Target, a HicB family protein from the Parcubacteria group: MNQGITGRILEYVAVFEQEHDGGFSVVIPALPGCISEGDTFEEAQENIQEAAELYLSVMKERRNLIPKQSRFVVAAVGVKV

Starting antibody Fv, with heavy and light chains each numbered sequentially: VH: QVQLVQSGAEVKKPGSSVKVSCKASGGTSPLRLISWVRQAPGQGLEWMGSILTGLGITNYAQKFQGRVTITADESTSTAYMELSSLRSEDTAVYYCARMLNFALDHWGQGTLVTVSS VL: DIQMTQSPSSVSASVGDRVTITCRASQGIGKAVNWYQQKPGKAPKLLIYAASKLQSGVPSRFSGSGSGTDFTLTISSLQPEDFATYYCQQPFNKITFGQGTKVEIK

Predicted complex (target, then binder):
Amino acid sequence: MNQGITGRILEYVAVFEQEHDGGFSVVIPALPGCISEGDTFEEAQENIQEAAELYLSVMKERRNLIPKQSRFVVAAVGVKV
Amino acid sequence: QVQLVQSGAEVKKPGSSVKVSCKASGGTSPLRLISWVRQAPGQGLEWMGSILTGLGITNYAQKFQGRVTITADESTSTAYMELSSLRSEDTAVYYCARMLNFALDHWGQGTLVTVSS
Amino acid sequence: DIQMTQSPSSVSASVGDRVTITCRASQGIGKAVNWYQQKPGKAPKLLIYAASKLQSGVPSRFSGSGSGTDFTLTISSLQPEDFATYYCQQPFNKITFGQGTKVEIK
């Protein structure tokens, strides 16, 4: 729960990149500067969630607009080489 | 694990430009947020700007807008800060630092830039 | 922009003393405060992030607290190696640092 027992959950796209050593880096593009990492996918996921919650708590306290997650499409594009 | 190594000290004349490099090594990702912070002798820390390297998105302190350019070369894992129209008050140690979890958790060793006539 | 105001500007203390440094934000920033230690001639080192979380490798005598506008860094038992300048910092949008607090060992 984001703000309490009846709080609303906001969803954001997080982009994970797996490192050669098996760890992950992760960013939430809709939240400027929201970048984290973890030794496992689950750790990175927990860490980016904590970072995002910190970001949004500051935006709410300052009465700034909370960034909205834009609609998007993920598709494959064939590229001739 | 992450190490940030900066280019060496420089002595510059007023009106010239300086470009400081910051090379990242260790288990790094192309999605990094690199900040530049300077410190004049006997003074505190002053943020100059930041770059999100994978996307090339920059954010500059208003004081330096128009004089600072921050870039990155992902093929070499190197960020650059260029400051133009140098004045004597630009004499400072210039640091690069990585931001993760909204904290500057790794810092370069610093680069002394001395501006004198 | 959010301004960060530290106090005191400097403190002289003895080994073993409790040292408290405060930082006030000009607007509420939740727990978004970091603390750094800088020794002469060295780069800053992260001590505390998110107001109270201890960075890996930092001795447990360092602690942070606060939320909103008022934040505190505490050194529970000052050691000779704690002679340094300490900075608070808010990390959002236009990053700003406090002016620093110099801790001198008597």

All structures and outcomes here are computed, so any change in binding is a prediction rather than a measurement.

## Design 1

What do heavy S29K and light G28A, each in its chain's first CDR, do to the starting antibody?

Result: Predicted affinity is about the same, so the parent stays. Heavy S29 only grazes target E19 and S25, whereas lysine lies against E19 and E37 without forming a salt bridge. Light A28 rests on target E61, which glycine only brushed, and heavy R32 gains a hydrogen bond to target S25. These additions bring no net benefit.

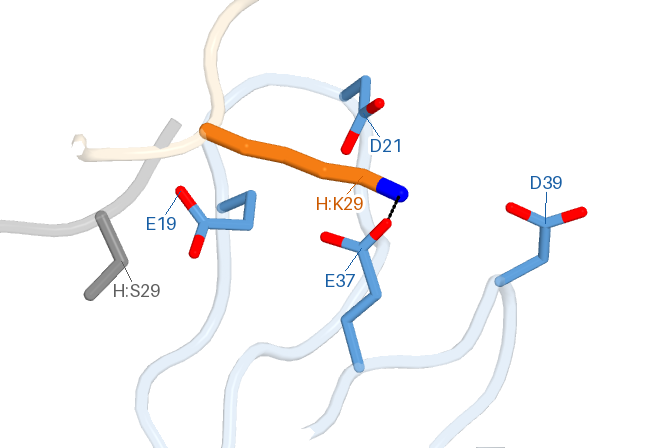
Heavy S29K near target E19, D21, E37 and D39, with the old binder laid onto the new pose; close-ups show old side chains gray, new ones orange and target residues blue. Here and below, any dashes link polar atoms that lie close in one sampled model; the text follows the consensus of the predictions, so the two can differ.

## Design 2

How does heavy S29R fare alone?

Result: It is expected to enhance affinity, and this design becomes the parent. Arginine lies against target E19 and E37, as lysine did, but also forms salt bridges with D21, E37 and D39. Its longer reach and broad charged tip plausibly suit this acidic patch. Heavy R32 again bonds to target S25.

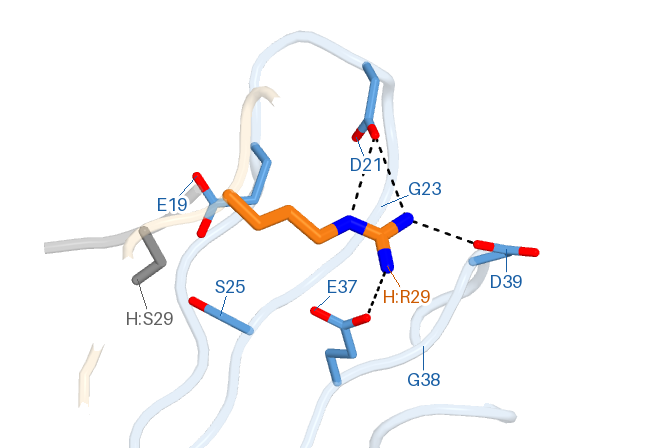
Heavy S29R among target E19, D21, E37 and D39.

## Design 3

What follows from heavy L100T in CDR-H3 with light G30I in CDR-L1?

Result: Predicted affinity falls sharply. In the parent, heavy L100 covers the target strand at I35, S36 and E37, and the light G30 backbone hydrogen-bonds to target E61. The variant has no reliable predicted structure with the target. Threonine may cover too little, or isoleucine may crowd the light loop.

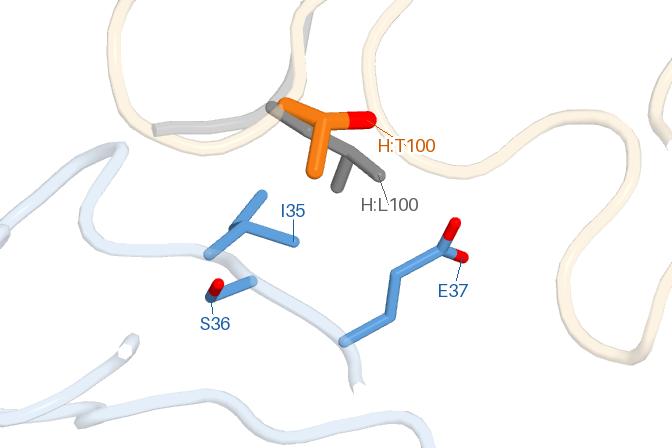
Heavy L100T by target I35, S36 and E37, laid onto the earlier design's pose.

## Design 4

What about heavy T28S/L100Q?

Result: The pair is expected to hurt. The parent's heavy T28 rests on target H20, and serine lacks its methyl group. Glutamine puts a polar amide where leucine meets target I35. Either could cost packing, but the variant's placement is too uncertain to tell.

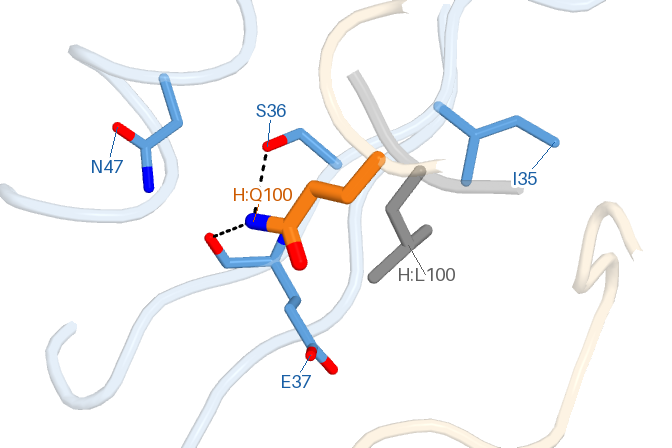
Heavy L100Q beside target I35, S36, E37 and N47.

## Design 5

How does light G30S/V33L, within CDR-L1, compare with the parent?

Result: Predicted affinity rises greatly, and both changes carry forward. Light S30 keeps the backbone bond to target E61, adds a hydrogen bond to S57, and fits against S57 and V58 on the target helix. Light 33 has no lasting target contact as valine or leucine, and light F92 loses a contact with target L54. Serine is the likelier contributor, though leucine could help by shaping the loop.

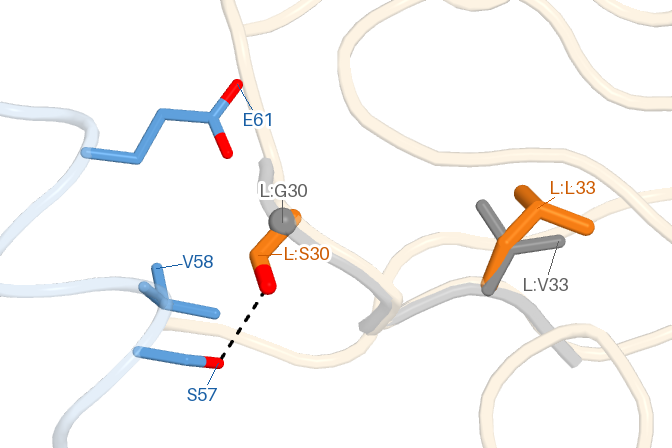
Light G30S/V33L with target S57, V58 and E61.

## Design 6

What happens with light G28K/S30N in the same loop?

Result: These changes are expected to reduce affinity considerably. Light N30 keeps serine's bonds and also presses on target E61. Light K28 reaches E61, which glycine only brushed, but forms no salt bridge. Elsewhere, heavy F102 loses contact with target L54. Larger side chains may displace the binder from the helix, although the contacts hardly explain so large a drop.

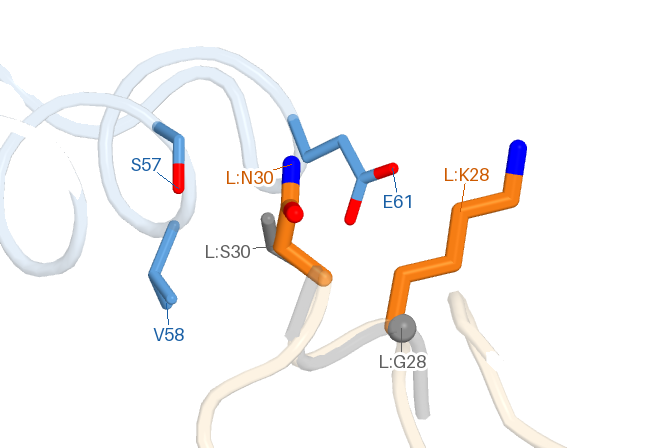
Light G28K/S30N with target S57, V58 and E61.

## Design 7

What is the effect of heavy R29S/R32K in CDR-H1?

Result: Predicted affinity hardly moves, and the parent is kept. Heavy 29 gives up its salt bridges to target D21, E37 and D39. Heavy R32 had a salt bridge to target E17, a hydrogen bond to S25 and packing on V27 and I35, while lysine just skims I35. The contacts do not explain why these losses are tolerated, which tempers the salt-bridge reading of design 2.

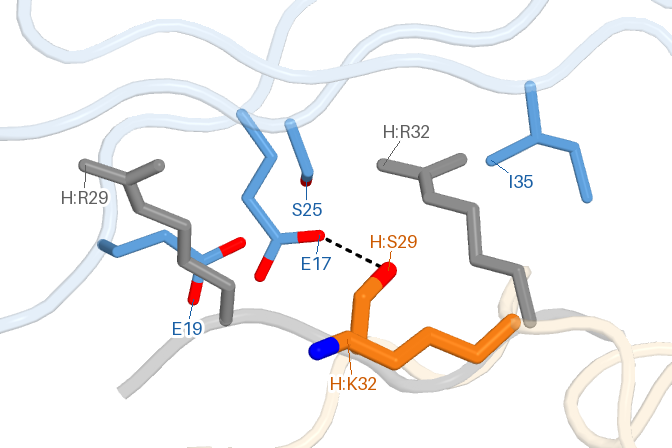
Heavy R29S/R32K near target E17, E19, S25 and I35, with the old binder laid onto the new pose.

## Design 8

How do heavy L100V and light F92L, in the two CDR3 loops, perform?

Result: Predicted affinity falls. The shorter heavy V100 still meets target S36 and E37 but misses I35. Light L92 keeps phenylalanine's partners, target Y55 and V58, with a smaller surface. Heavy T28 leaves target H20, heavy R29 loses target D21, and heavy D105 nears the like-charged target E37. New packing by heavy R32 and L33 apparently cannot compensate.

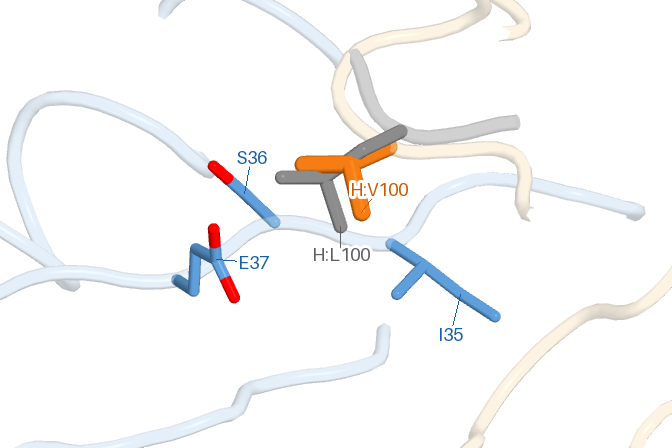
Heavy L100V against target I35, S36 and E37.

## Design 9

What do heavy F102S and light S30H do together?

Result: They are expected to hurt badly, and no dependable complex emerges. In the parent, heavy F102 of CDR-H3 sits between target loop residues G33 and C34 and helix residues A51, L54 and Y55. Serine would leave this largely hydrophobic pocket unfilled. Histidine may also be too bulky where light S30 bonds to target S57.

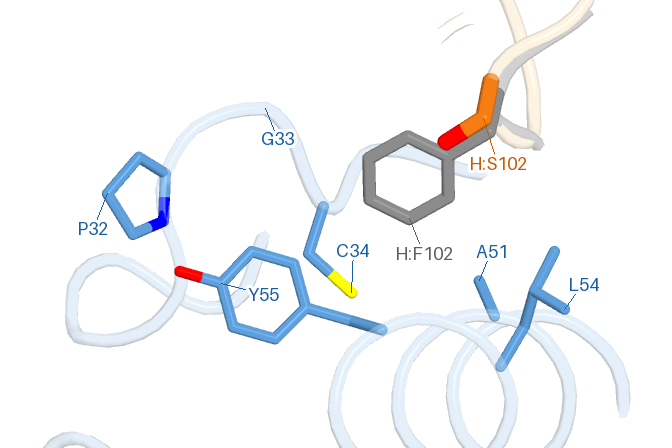
Heavy F102S near target G33, C34, A51, L54 and Y55, laid onto the earlier design's pose.

## Design 10

Where does heavy R29S/F102L leave the binder?

Result: Predicted affinity drops steeply. Heavy L102 retains target L54 and Y55 but loses G33, C34 and A51. Heavy S29 trades arginine's salt bridges for a hydrogen bond to target E37. Heavy T28 leaves target H20, while heavy L33 gains target G33. Since R29S was tolerated in design 7, suspicion falls on the lost ring.

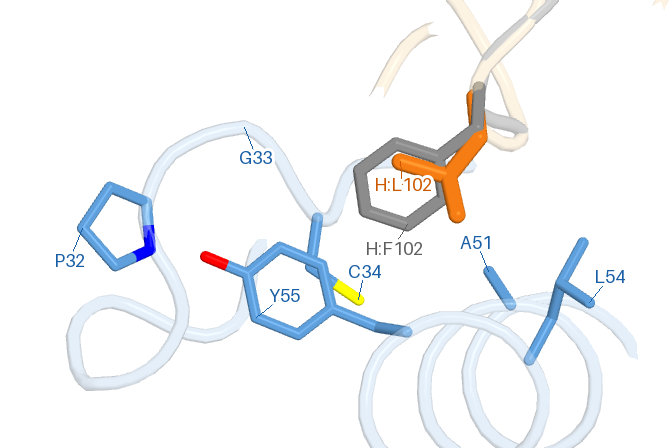
Heavy F102L among target G33, C34, A51, L54 and Y55.

## Design 11

How does heavy F102T combine with light A32M in CDR-L1?

Result: The combination is expected to reduce affinity greatly. Both original residues touch target L54. Threonine is probably too small and polar to replace the ring, and methionine may overfill alanine's space. Without a trustworthy modelled complex, both remain guesses.

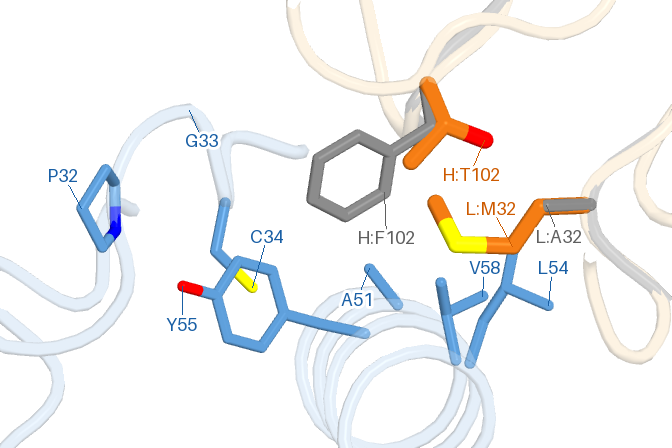
Heavy F102T and light A32M near target G33, C34, A51, L54, Y55 and V58, laid onto the earlier design's pose.

## Design 12

What comes of light A50I/F92S, in CDR-L2 and CDR-L3?

Result: Predicted affinity is far lower, and the binder's position is unresolved. Light A50 only skims target L54, yet may lack room for isoleucine. Serine removes the light F92 ring that covers target Y55 and V58, probably exposing that hydrophobic stretch of helix. Either change could be responsible.

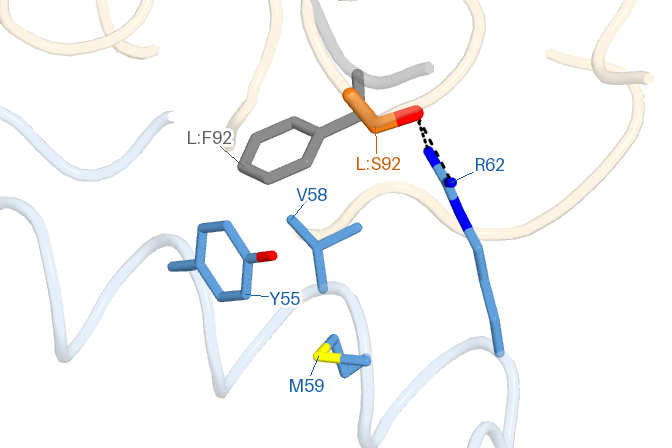
Light F92S by target Y55, V58, M59 and R62.

## Design 13

What does heavy F102L do by itself?

Result: It is expected to hurt severely. As in design 10, leucine touches target L54 and Y55 but no longer G33, C34 or A51. This one change suffices for a large loss. Hydrophobicity alone is apparently not enough, and the pocket seems to need a broad ring spanning loop and helix.

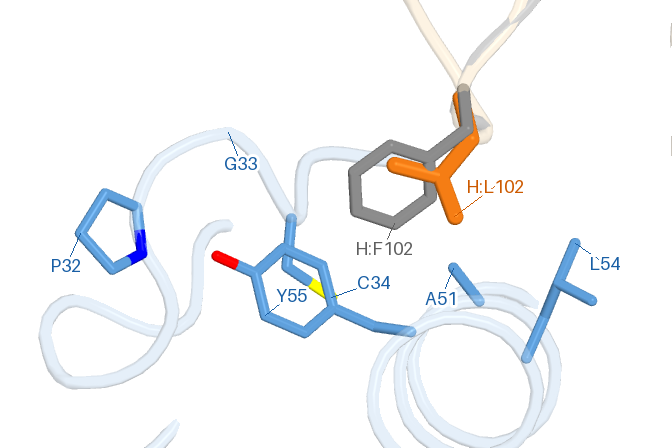
Heavy F102L beside target G33, C34, A51, L54 and Y55.

## Design 14

How do heavy P30K in CDR-H1 and light A32I fare?

Result: Predicted affinity plunges, and the complex cannot be modelled with confidence. The parent's heavy P30 rests on target E19 and S25, and lysine could loosen that loop despite its suitable charge. Isoleucine may crowd target L54, where light A32 sits. The two effects cannot be separated.

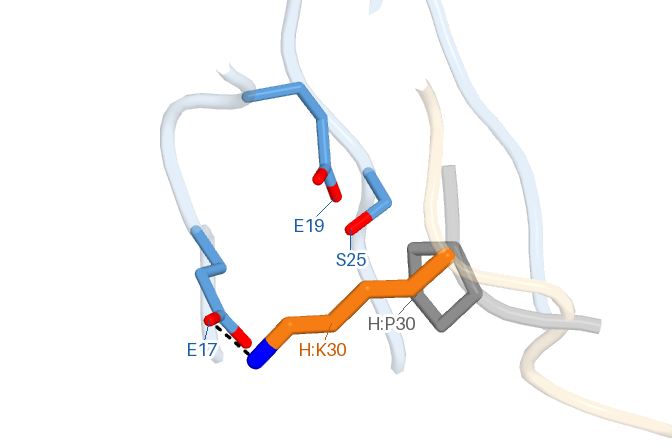
Heavy P30K near target E17, E19 and S25.

## Design 15

What is the outcome of heavy L33Q/F102V?

Result: This pair is expected to reduce affinity sharply. Glutamine replaces the hydrophobic contact between heavy L33, in CDR-H1, and target I35. No convincing pose is found, but valine is smaller even than the leucine of design 13, so an underfilled pocket at heavy 102 could account for the loss.

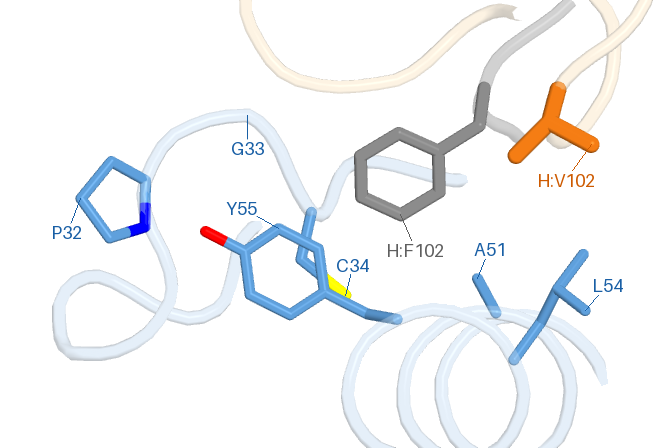
Heavy F102V by target G33, C34, A51, L54 and Y55.

## Design 16

What does heavy L100I change?

Result: Predicted affinity is essentially level, so leucine stays. Isoleucine keeps target I35 and S36 but loses E37, and heavy D105 again approaches that acidic residue. The valine of design 8 lost I35 instead, which suggests that covering I35 matters more, though that design carried a second change.

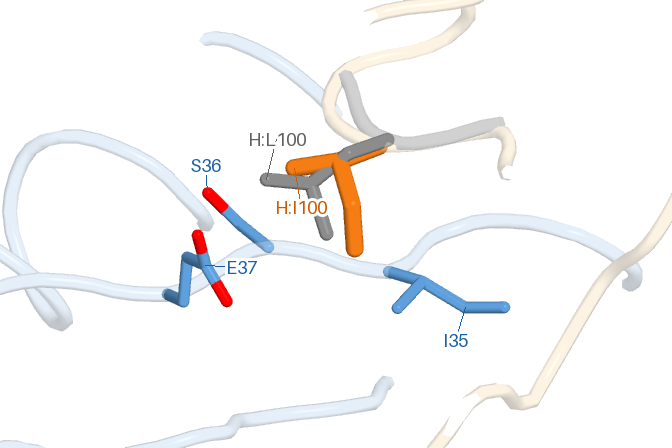
Heavy L100I against target I35, S36 and E37.

## Design 17

What happens when CDR-L1 takes light G28Y/A32V?

Result: The changes are expected to hurt a great deal, with no reliable pose to inspect. Tyrosine adds a large ring where light G28 brushes target E61 and R62, and valine adds branching against target L54. Every enlargement of light A32 has accompanied a large loss, hinting at tight space, but always alongside another change.

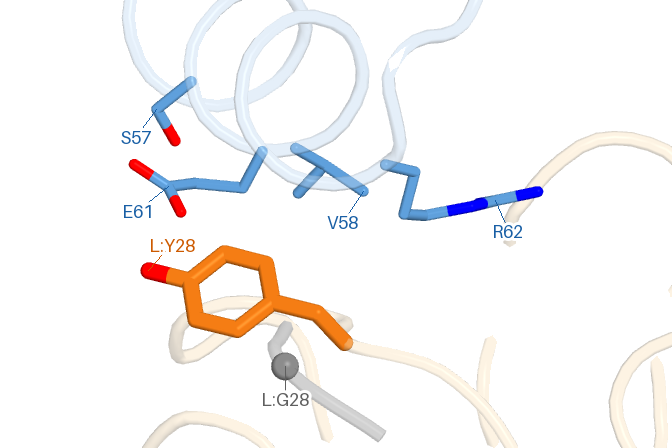
Light G28Y near target S57, V58, E61 and R62.

## Design 18

How does heavy P30L/L52Q, in CDR-H1 and CDR-H2, compare?

Result: The pair is expected to help, and both changes are kept. Heavy L52 hardly reached target I35, whereas glutamine lies against it and hydrogen-bonds to the backbone of target G33. Heavy L30 gives up proline's packing on target E19 and S25 and only grazes E17 and E19. The glutamine amide is the more apparent source of the gain, although neither change is tested alone.

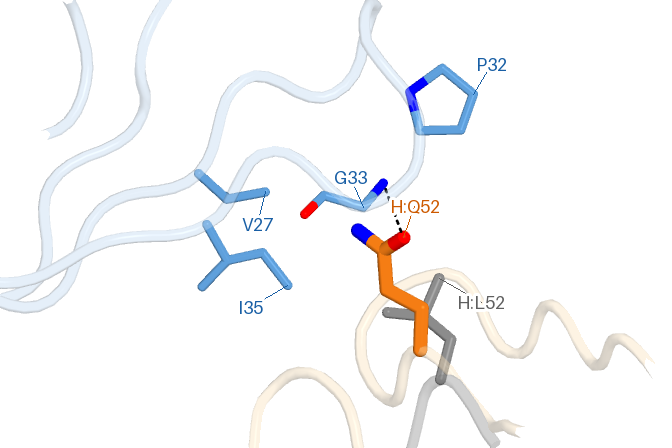
Heavy L52Q with target V27, P32, G33 and I35.

## The resulting binder

Design 18 is the best overall, with a confidently modelled interface and predicted affinity far above the start. It carries heavy S29R/P30L/L52Q and light G30S/V33L.

Final sequence: VH: QVQLVQSGAEVKKPGSSVKVSCKASGGTRLLRLISWVRQAPGQGLEWMGSIQTGLGITNYAQKFQGRVTITADESTSTAYMELSSLRSEDTAVYYCARMLNFALDHWGQGTLVTVSS VL: DIQMTQSPSSVSASVGDRVTITCRASQGISKALNWYQQKPGKAPKLLIYAASKLQSGVPSRFSGSGSGTDFTLTISSLQPEDFATYYCQQPFNKITFGQGTKVEIK

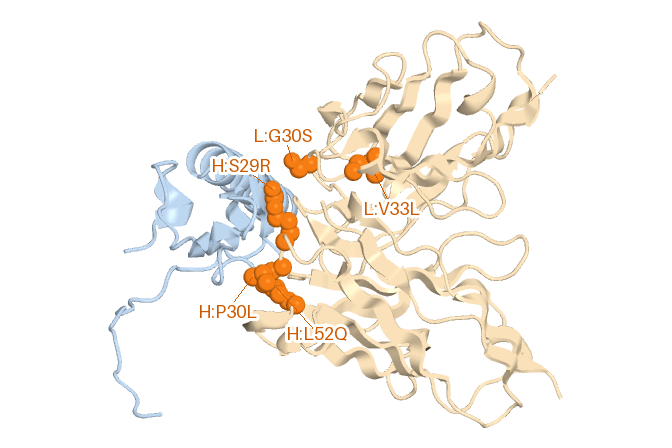
The whole final complex, with the target pale blue, the binder pale orange and side chains that differ from the start as orange spheres.

## What this target wants

The predictions most clearly favor phenylalanine at heavy 102, filling the pocket of target G33, C34, A51, L54 and Y55. Along the neighboring strand they favor leucine or isoleucine at heavy 100, covering target I35. Heavy L33 and Q52 also meet I35, with the glutamine amide bonding to the target G33 backbone. Heavy N101, never varied, bonds to target I35 and S36.

On the target helix, the favored set is a small hydroxyl at light 30 for S57, alanine at light 32 against L54, and phenylalanine at light 92 over Y55 and V58, though all were varied only in pairs.

Positive residues complement the acidic surface: heavy R29, R32 and R98 pair with target E17, E37 and D39 between them, and light K53 pairs with target E50. The arginines at heavy 29 and 32 appear replaceable, however, so salt bridges alone are a poor guide.

Above all, the predictions argue against shrinking heavy F102. More tentatively, they disfavor short or polar side chains at heavy 100, smaller ones at light 92, and bulky ones at light 28, 30, 32 and 50.